A phenylalanine in a loop, followed closely by a glutamate, a leucine and an aspartate, marked one edge of the site on the target, an SCP2 domain-containing protein from Alphaproteobacteria. Helical segments bearing aliphatic side chains and arginines supplied much of the rest. Every structure and binding effect described here was computed, and none was measured.

The target sequence was: MTFEDLSPQQLLSALATYLEKEVSGASPIGAILKFEYPDGGWLVIDGTGSTNRISQKDEDADCVVSLPLETHAQMLRFELDQTTAFREGRMRIKGNIAVALRLAPLISKAFRIPGEDA

The starting design, a 64-residue minibinder, was: SEERRRLQEEIPRLADQYFDKREEIWKEYRRNGGSKEALREALKENDEKYVALIDKVLEELAAQ

Modelled complex:
């Protein structure tokens, strides 16, 4: 089973859990970053407090990154370069792009679903 | 002011350099067949560098 076998809801939930693990112990990004998915749903990283907090609610954000959910999973698995996704029009960024850049160095492990590499 | 404008223009320049450098790192990885672990480390080092550069510009802007 790979992440492509998951329903959009299952994949969104898996990404939310993964991102929370990656950012919860990290330095706050100092702003609100929202990922917006065409298939529905959001992941919001609220880094304005003492920690980074993840939610799936549609909120106002300092930076909004729009991309397909599967594209985001590929990037977090280190299978697709961010520059390629951006140049191919698969990813759009609105707002303060510096906010989006603050997330990247917090990601240390590739995204995996439970049982993928069992 | 001229200083504020110059600092504001530096953010998109740094972002462009950041993406160009990531592309170079990926090209080297694909060309040489290196390990994914080495790719992750190179990307992380580059990410940290540019975040620090951008944070410095933002601090200078806040002081204007």
């Amino acid at each position: 089973m790979t992440f492509e076998d998951l329903s959009p809801q299952q994949l969104l939930s898996a990404l939310a859990t993964y991102l929370e693990k990656e950012v919860s112990g990290a330095s706050p990004i100092g702003a609100i970053l929202k990922f917006e998915y065409p298939d529905g749903g959001w992941l919001v990283i609220d880094g304005t407090g003492s920690t980074n907090r993840i939610s799936q609610k549609d909120e106002d954000a300092d930076c909004v990154v729009s991309l397909p959910l599967e594209t985001h999973a590929q990037m977090l698995r280190f299978e697709l370069d961010q520059t390629t996704a951006f140049r191919e029009g698969r990813m759009r960024i609105k707002g303060n792009i510096a906010v989006a850049l603050r997330l990247a160095p917090l990601i240390s492990k590739a995204f995996r679903i439970p049982g993928e590499d069992a | 002011s001229e200083e504020r404008r110059r600092l504001q223009e530096e953010i998109p320049r740094l972002a462009d350099q950041y993406f160009d450098k990531r592309e170079e790192i990926w090209k080297e990885y694909r060309r040489n067949g290196g390990s994914k672990e080495a790719l992750r480390e190179a990307l992380k080092e580059n990410d940290e560098k540019y975040v620090a550069l951008i944070d410095k510009v933002l601090e200078e802007l806040a002081a204007q």

On the binder's first helix, W26 lay across the target loop from F78 to D81, F19 met target T83, and A15 and Y18 touched target I97 and L101, respectively. Salt bridges joined binder D20 and E23 to target R87, and binder R22 to target D81. The second helix ran from target F78 past P105 to R102, which paired with binder D55. Throughout, residues numbered 78 or higher belong to the target, and lower numbers to the binder.

Introduced into the binder in round one, K44→H and I54→V gave an improved predicted affinity, and the variant became the running best. Both lay on the second helix. The histidine kept the lysine's hydrogen bond to the backbone of target P105 and also rested against that proline. The valine settled onto target A98 and L101, which the larger isoleucine had only grazed. Closer packing at either position could have explained the gain.

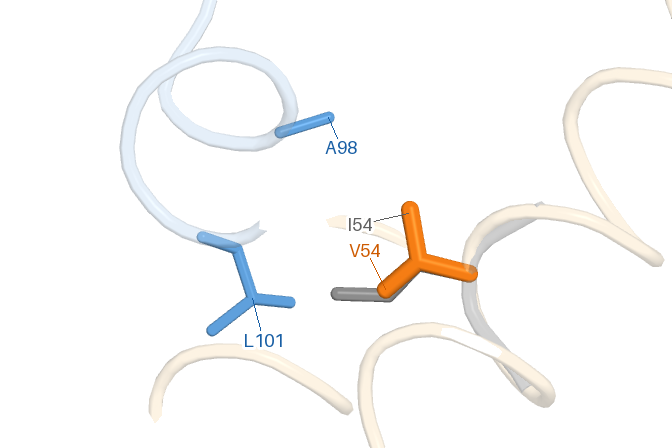
The I54→V replacement, with the old side chain in gray, the new one in orange, and target A98 and L101 in blue. Each close-up shows one of several predicted models, with close polar atoms joined by dashes; the text goes by what most predictions agree on, which may be fewer bonds.

What W26→H and R40→I did to modelled binding in round two was weaken it, and neither was kept. Tryptophan had spanned target F78, E79, L80 and D81, whereas the smaller histidine reached only D81. On the second helix, isoleucine preserved the contact with F78 but could not supply the arginine's hydrogen bond to the backbone of target S108. Either loss may have mattered.

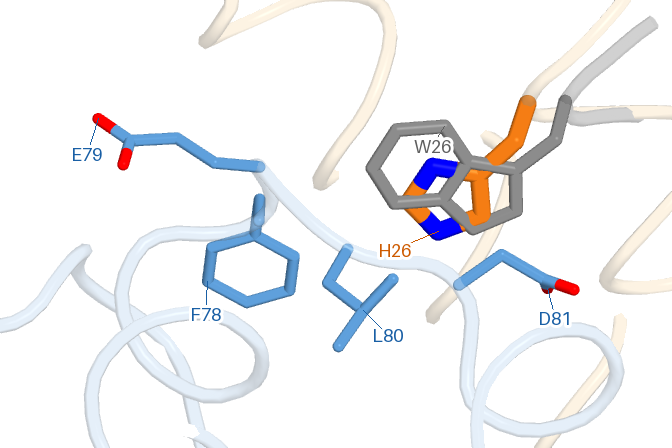
The W26→H replacement beside target F78, E79, L80 and D81.

Checked in silico in round three, A15→K, Y18→A and H44→S looked like a severe downgrade and were discarded. The earlier side chains had rested on target I97, L101 and P105, respectively. The variant could not be placed reliably, so its contacts were unknown. Bringing a charge toward an aliphatic surface while removing two rings plausibly cost nonpolar packing on both helices.

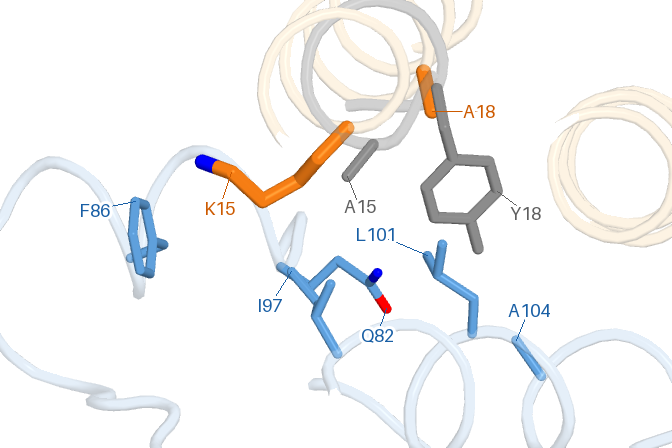
The A15→K and Y18→A replacements, with target residues including I97 and L101.

When round four introduced R22→H and W26→V on the first helix, the prediction was much looser binding, and the running best stood. In that design, R22 lay against target Q82 and hydrogen-bonded to it, while W26 covered the adjoining loop. No trustworthy arrangement emerged for the variant. Valine seemed too short to do the work of an indole ring, although this round could not separate the two replacements.

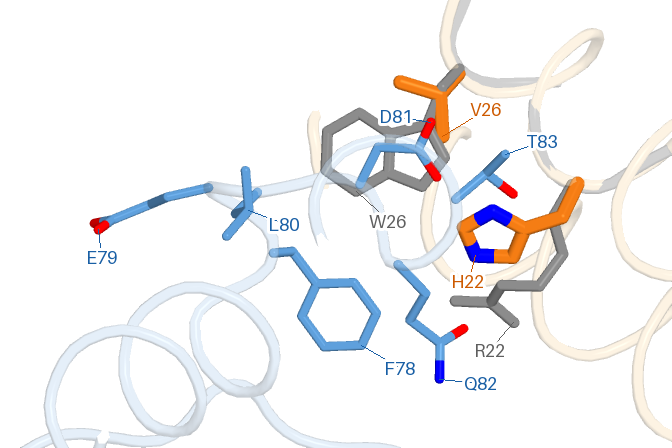
The W26→V and R22→H replacements, laid onto the earlier design's pose, with target F78 through T83.

In round five, F19→W, L39→E and R40→N gave a badly compromised computed affinity and were dropped. Binder F19 had made a backbone hydrogen bond to target T83, L39 had brushed F78, and R40 had engaged both F78 and S108. The variant's position was uncertain. Excess bulk at 19, an acid near the target's phenyl ring and shorter reach at 40 were all possible causes.

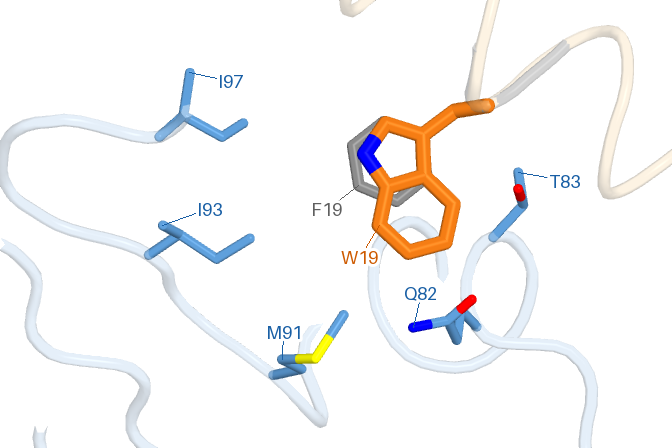
The F19→W replacement, superimposed on the earlier design's pose, with target Q82, T83, M91, I93 and I97.

The predicted effect of R22→G and W26→F in round six was to weaken binding, so the running best was unchanged. Glycine gave up the arginine's hold on target Q82, although binder Y18 and F19 now met that residue. Phenylalanine retained target F78, L80 and D81 but lost E79. Reduced coverage of the loop, or glycine's tendency to destabilize a helix, may have outweighed the new contacts.

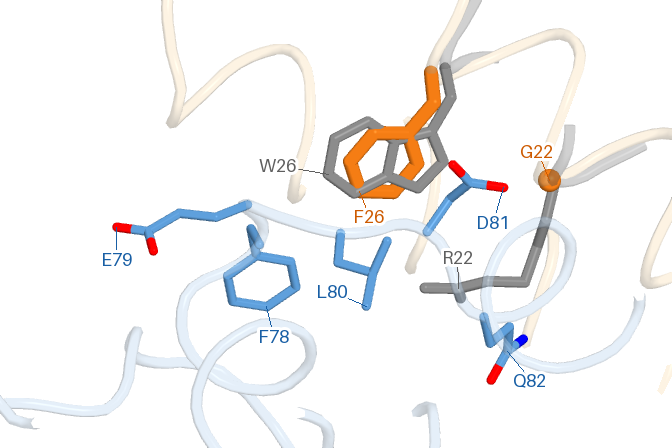
The W26→F and R22→G replacements beside target F78 through Q82.

Assessed by computation in round seven, R30→K, R40→A and Y50→F looked like a large step down and were not retained. Faint contacts from binder R30 to target D81 and from binder Y50 to target L101 disappeared. Alanine at 40 still touched F78, but the hydrogen bond to the S108 backbone was gone, as in round two. These modest changes did not fully explain so large a decline.

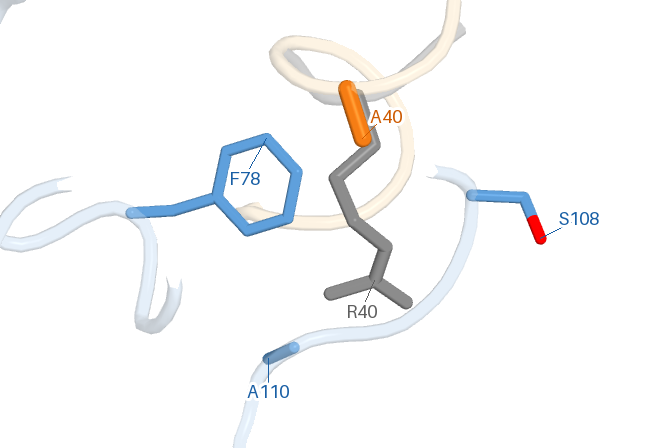
The R40→A replacement with target F78, S108 and A110.

With R22→H and V51→A introduced in round eight, much tighter binding was predicted, and this became the running best. Histidine stayed against target Q82 without the arginine's hydrogen bond. On the second helix, alanine kept only P105 from the valine's contacts with target L101, R102 and P105. Elsewhere, binder I11 reached A98, F19 reached Q82, and H44 traded its hydrogen bond to P105 for contact with S108.

A smaller residue at 51 may have let the helices seat more comfortably, but neither replacement could claim the gain alone. Since H22 was acceptable here, W26→V became the likelier cause of the decline in round four.

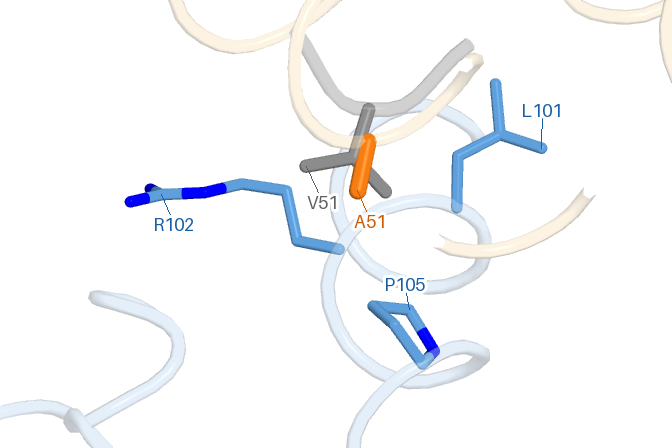
The V51→A replacement facing target L101, R102 and P105.

Placed in the binder in round nine, E23→G and D47→L left the expected affinity greatly reduced and were set aside. Glycine made a backbone hydrogen bond to target T83 but surrendered the glutamate's salt bridge to R87. Leucine touched only target A104, where aspartate had also met P105, and binder W26 slipped off F78. A more flexible first helix or a poorer fit beside the proline could have been responsible.

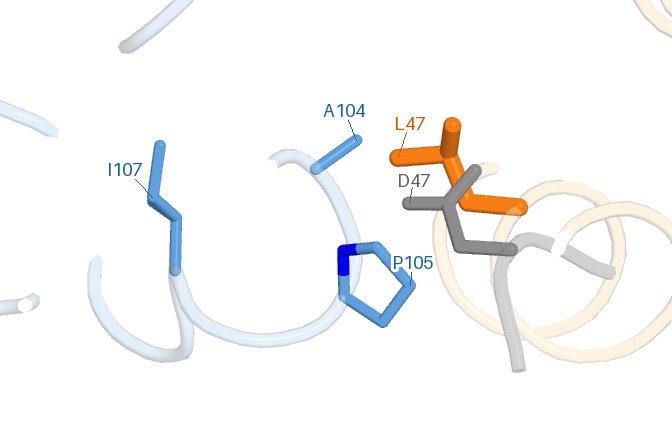
The D47→L replacement with target A104, P105 and I107.

What E23→H, K56→E and E60→K did to computed binding in round ten was strengthen it, and all three passed into the running best. Histidine remained against target T83 and exchanged the salt bridge to R87 for a hydrogen bond to D81. Binder F19 gained target M91 and I93, and H22 bonded to the backbone of Q82, although both changes had also appeared in round nine.

Positions 56 and 60 had no lasting contact with the target before or after. A hydrogen-bond donor in place of an acid near D81 was therefore an attractive explanation, but indirect effects of the two charge reversals were not excluded.

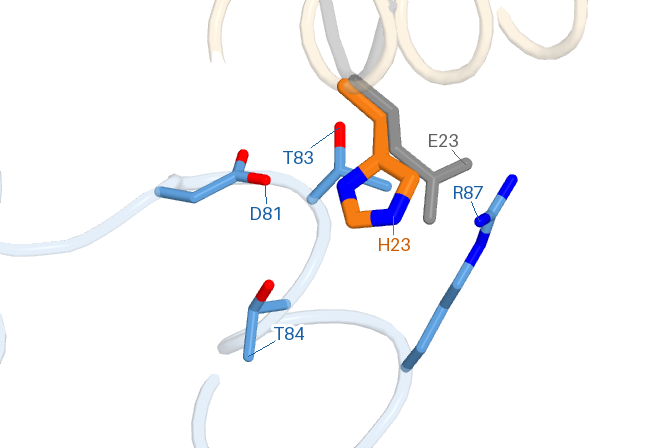
The E23→H replacement with target D81, T83, T84 and R87.

Modelled in round eleven, V54→F and D55→F looked like a major downgrade and went no further. The ring at 54 met target I97, A98 and L101, whereas valine had met A98, L101 and R102. The ring at 55 lay against A98 and R102 but could not replace the aspartate's salt bridge to that arginine. Binder I11 and H44 also lost contacts, suggesting that the added bulk had shifted the helices.

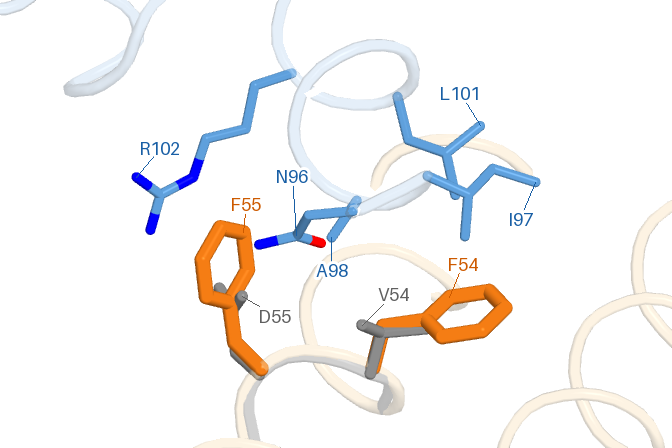
The V54→F and D55→F replacements, with the old binder laid onto the new pose, near target I97, A98, L101 and R102.

Once H23→W and W26→L were introduced in round twelve, the calculation showed far looser binding, and the running best held. The pair removed the histidine that bonded to target D81 and the indole that covered the loop. The resulting complex was too uncertain to interpret, but a tryptophan one helical turn away apparently did not make up for those losses.

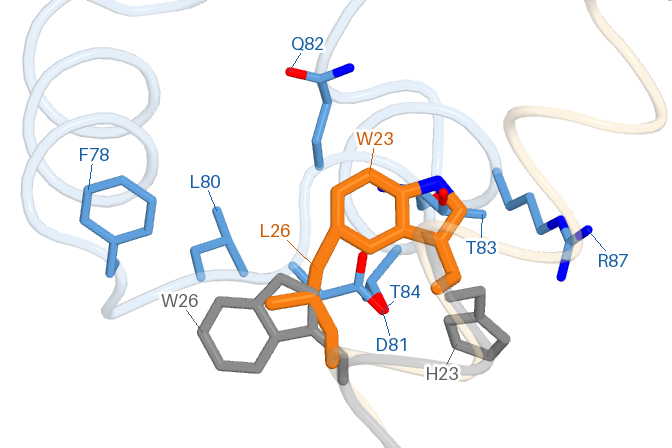
The H23→W and W26→L replacements, overlaid on the earlier design's pose, with target residues including F78, D81, T83 and R87.

In round thirteen, R30→K, L43→M and D47→N gave a predicted affinity that was roughly conserved, and they were not carried forward. Lysine lost a marginal contact with target D81, and methionine took over the leucine's place against F78. Asparagine kept the aspartate's contacts with target A104 and P105 and added a hydrogen bond to the A104 backbone. Binder K36 moved from F78 to a salt bridge with E79. Similar side chains seemed to do similar work, and a charge at 47 appeared dispensable.

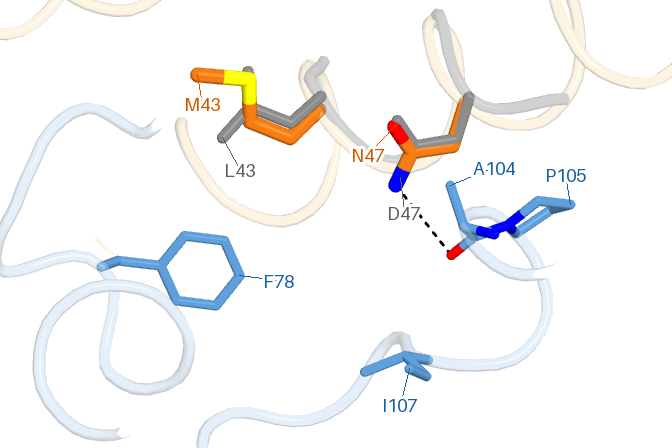
The D47→N and L43→M replacements with target F78, A104, P105 and I107.

The effect of W26→N and H44→I in round fourteen was to weaken modelled binding sharply, and both were rejected. The tryptophan had covered the target loop, and the histidine had rested on target P105 and S108. No dependable placement was found for the variant. Small, polar asparagine probably left the loop uncovered, though isoleucine at 44 may have contributed.

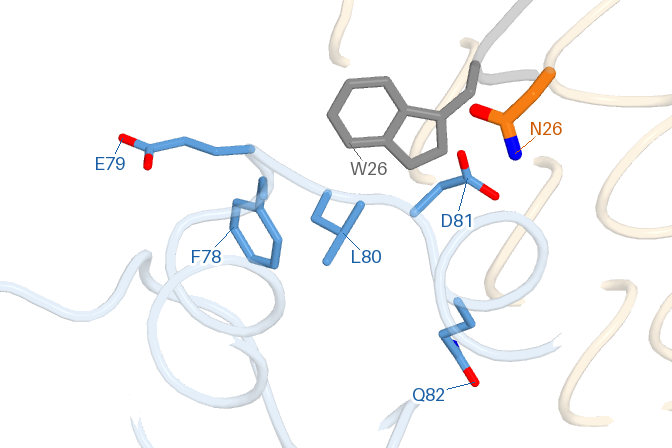
The W26→N replacement next to target F78 through Q82.

Examined in silico in round fifteen, V54→Q and D55→A looked like a steep downgrade, leaving the running best in place. The variant's geometry was again unresolved. A polar amide had replaced the valine facing target A98 and L101, and alanine offered no charge to R102, so both nonpolar fit and charge pairing probably suffered.

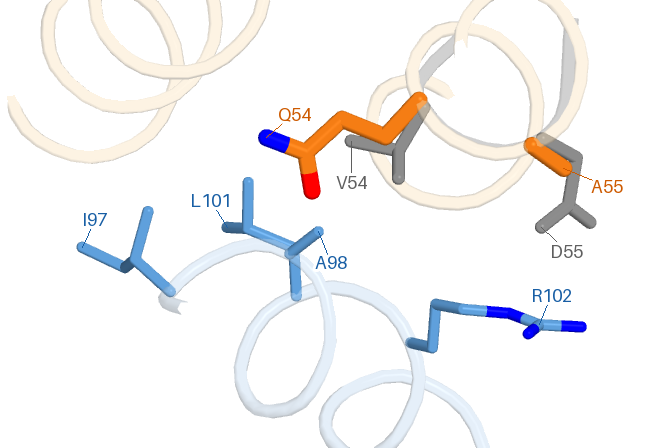
The V54→Q and D55→A replacements, laid onto the earlier design's pose, with target I97, A98, L101 and R102.

When round sixteen brought in H44→Q and V54→L, much looser binding was predicted, and neither was adopted. Glutamine touched target P105 and bonded to its backbone but lost S108. Leucine kept target A98 and L101 but lost R102. On the first helix, binder I11, F19 and H22 each gave up an interaction, hinting that these mild replacements had disturbed the seating of the whole binder.

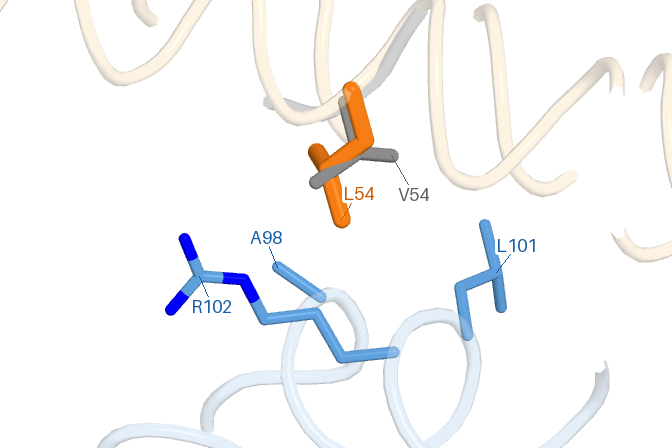
The V54→L replacement facing target A98, L101 and R102.

The best design overall came from round ten. It carried R22→H, E23→H, K44→H, V51→A, I54→V, K56→E and E60→K, had a confidently modelled interface, and was predicted to bind far better than the starting design.

Its sequence was: SEERRRLQEEIPRLADQYFDKHHEIWKEYRRNGGSKEALREALHENDEKYAALVDEVLEKLAAQ

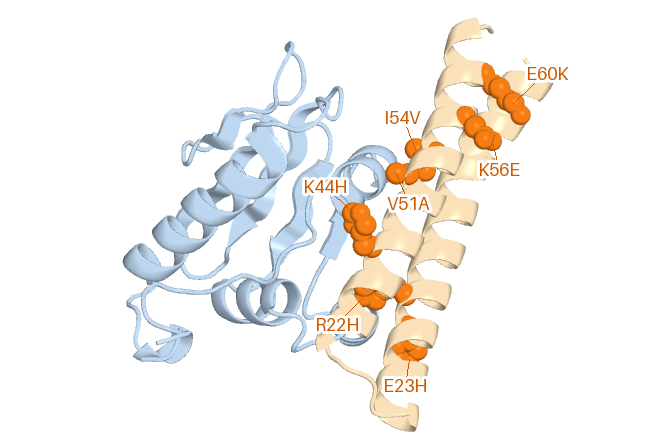
The whole final complex, with the target in pale blue, the binder in pale orange, and side chains that differ from the start as orange spheres.

On the binder's first helix, the predictions favored a broad aromatic face: tryptophan at 26 across the target's F78 to D81 loop, phenylalanine at 19 against Q82, T83, F86, M91 and I93, and histidines at 22 and 23 to hydrogen-bond with Q82 and D81. Binder A15 and Y18 covered target I97 and L101. On the second helix, they favored compact side chains, with alanine at 51 beside target P105 and valine at 54 against A98, L101 and R102. Histidine at 44 and aspartate or asparagine at 47 suited the surface around P105, while arginine at 40 and leucine or methionine at 43 suited F78. Acids at 20 and 55 answered target R87 and R102.

The predictions disfavored designs with a smaller residue at 26, a larger or polar one at 54, a shorter one at 40, no acid at 55, or glycine at 22 or 23. Each preference was inferred from replacements made in combination, and the most consistently supported were tryptophan at 26 and valine at 54.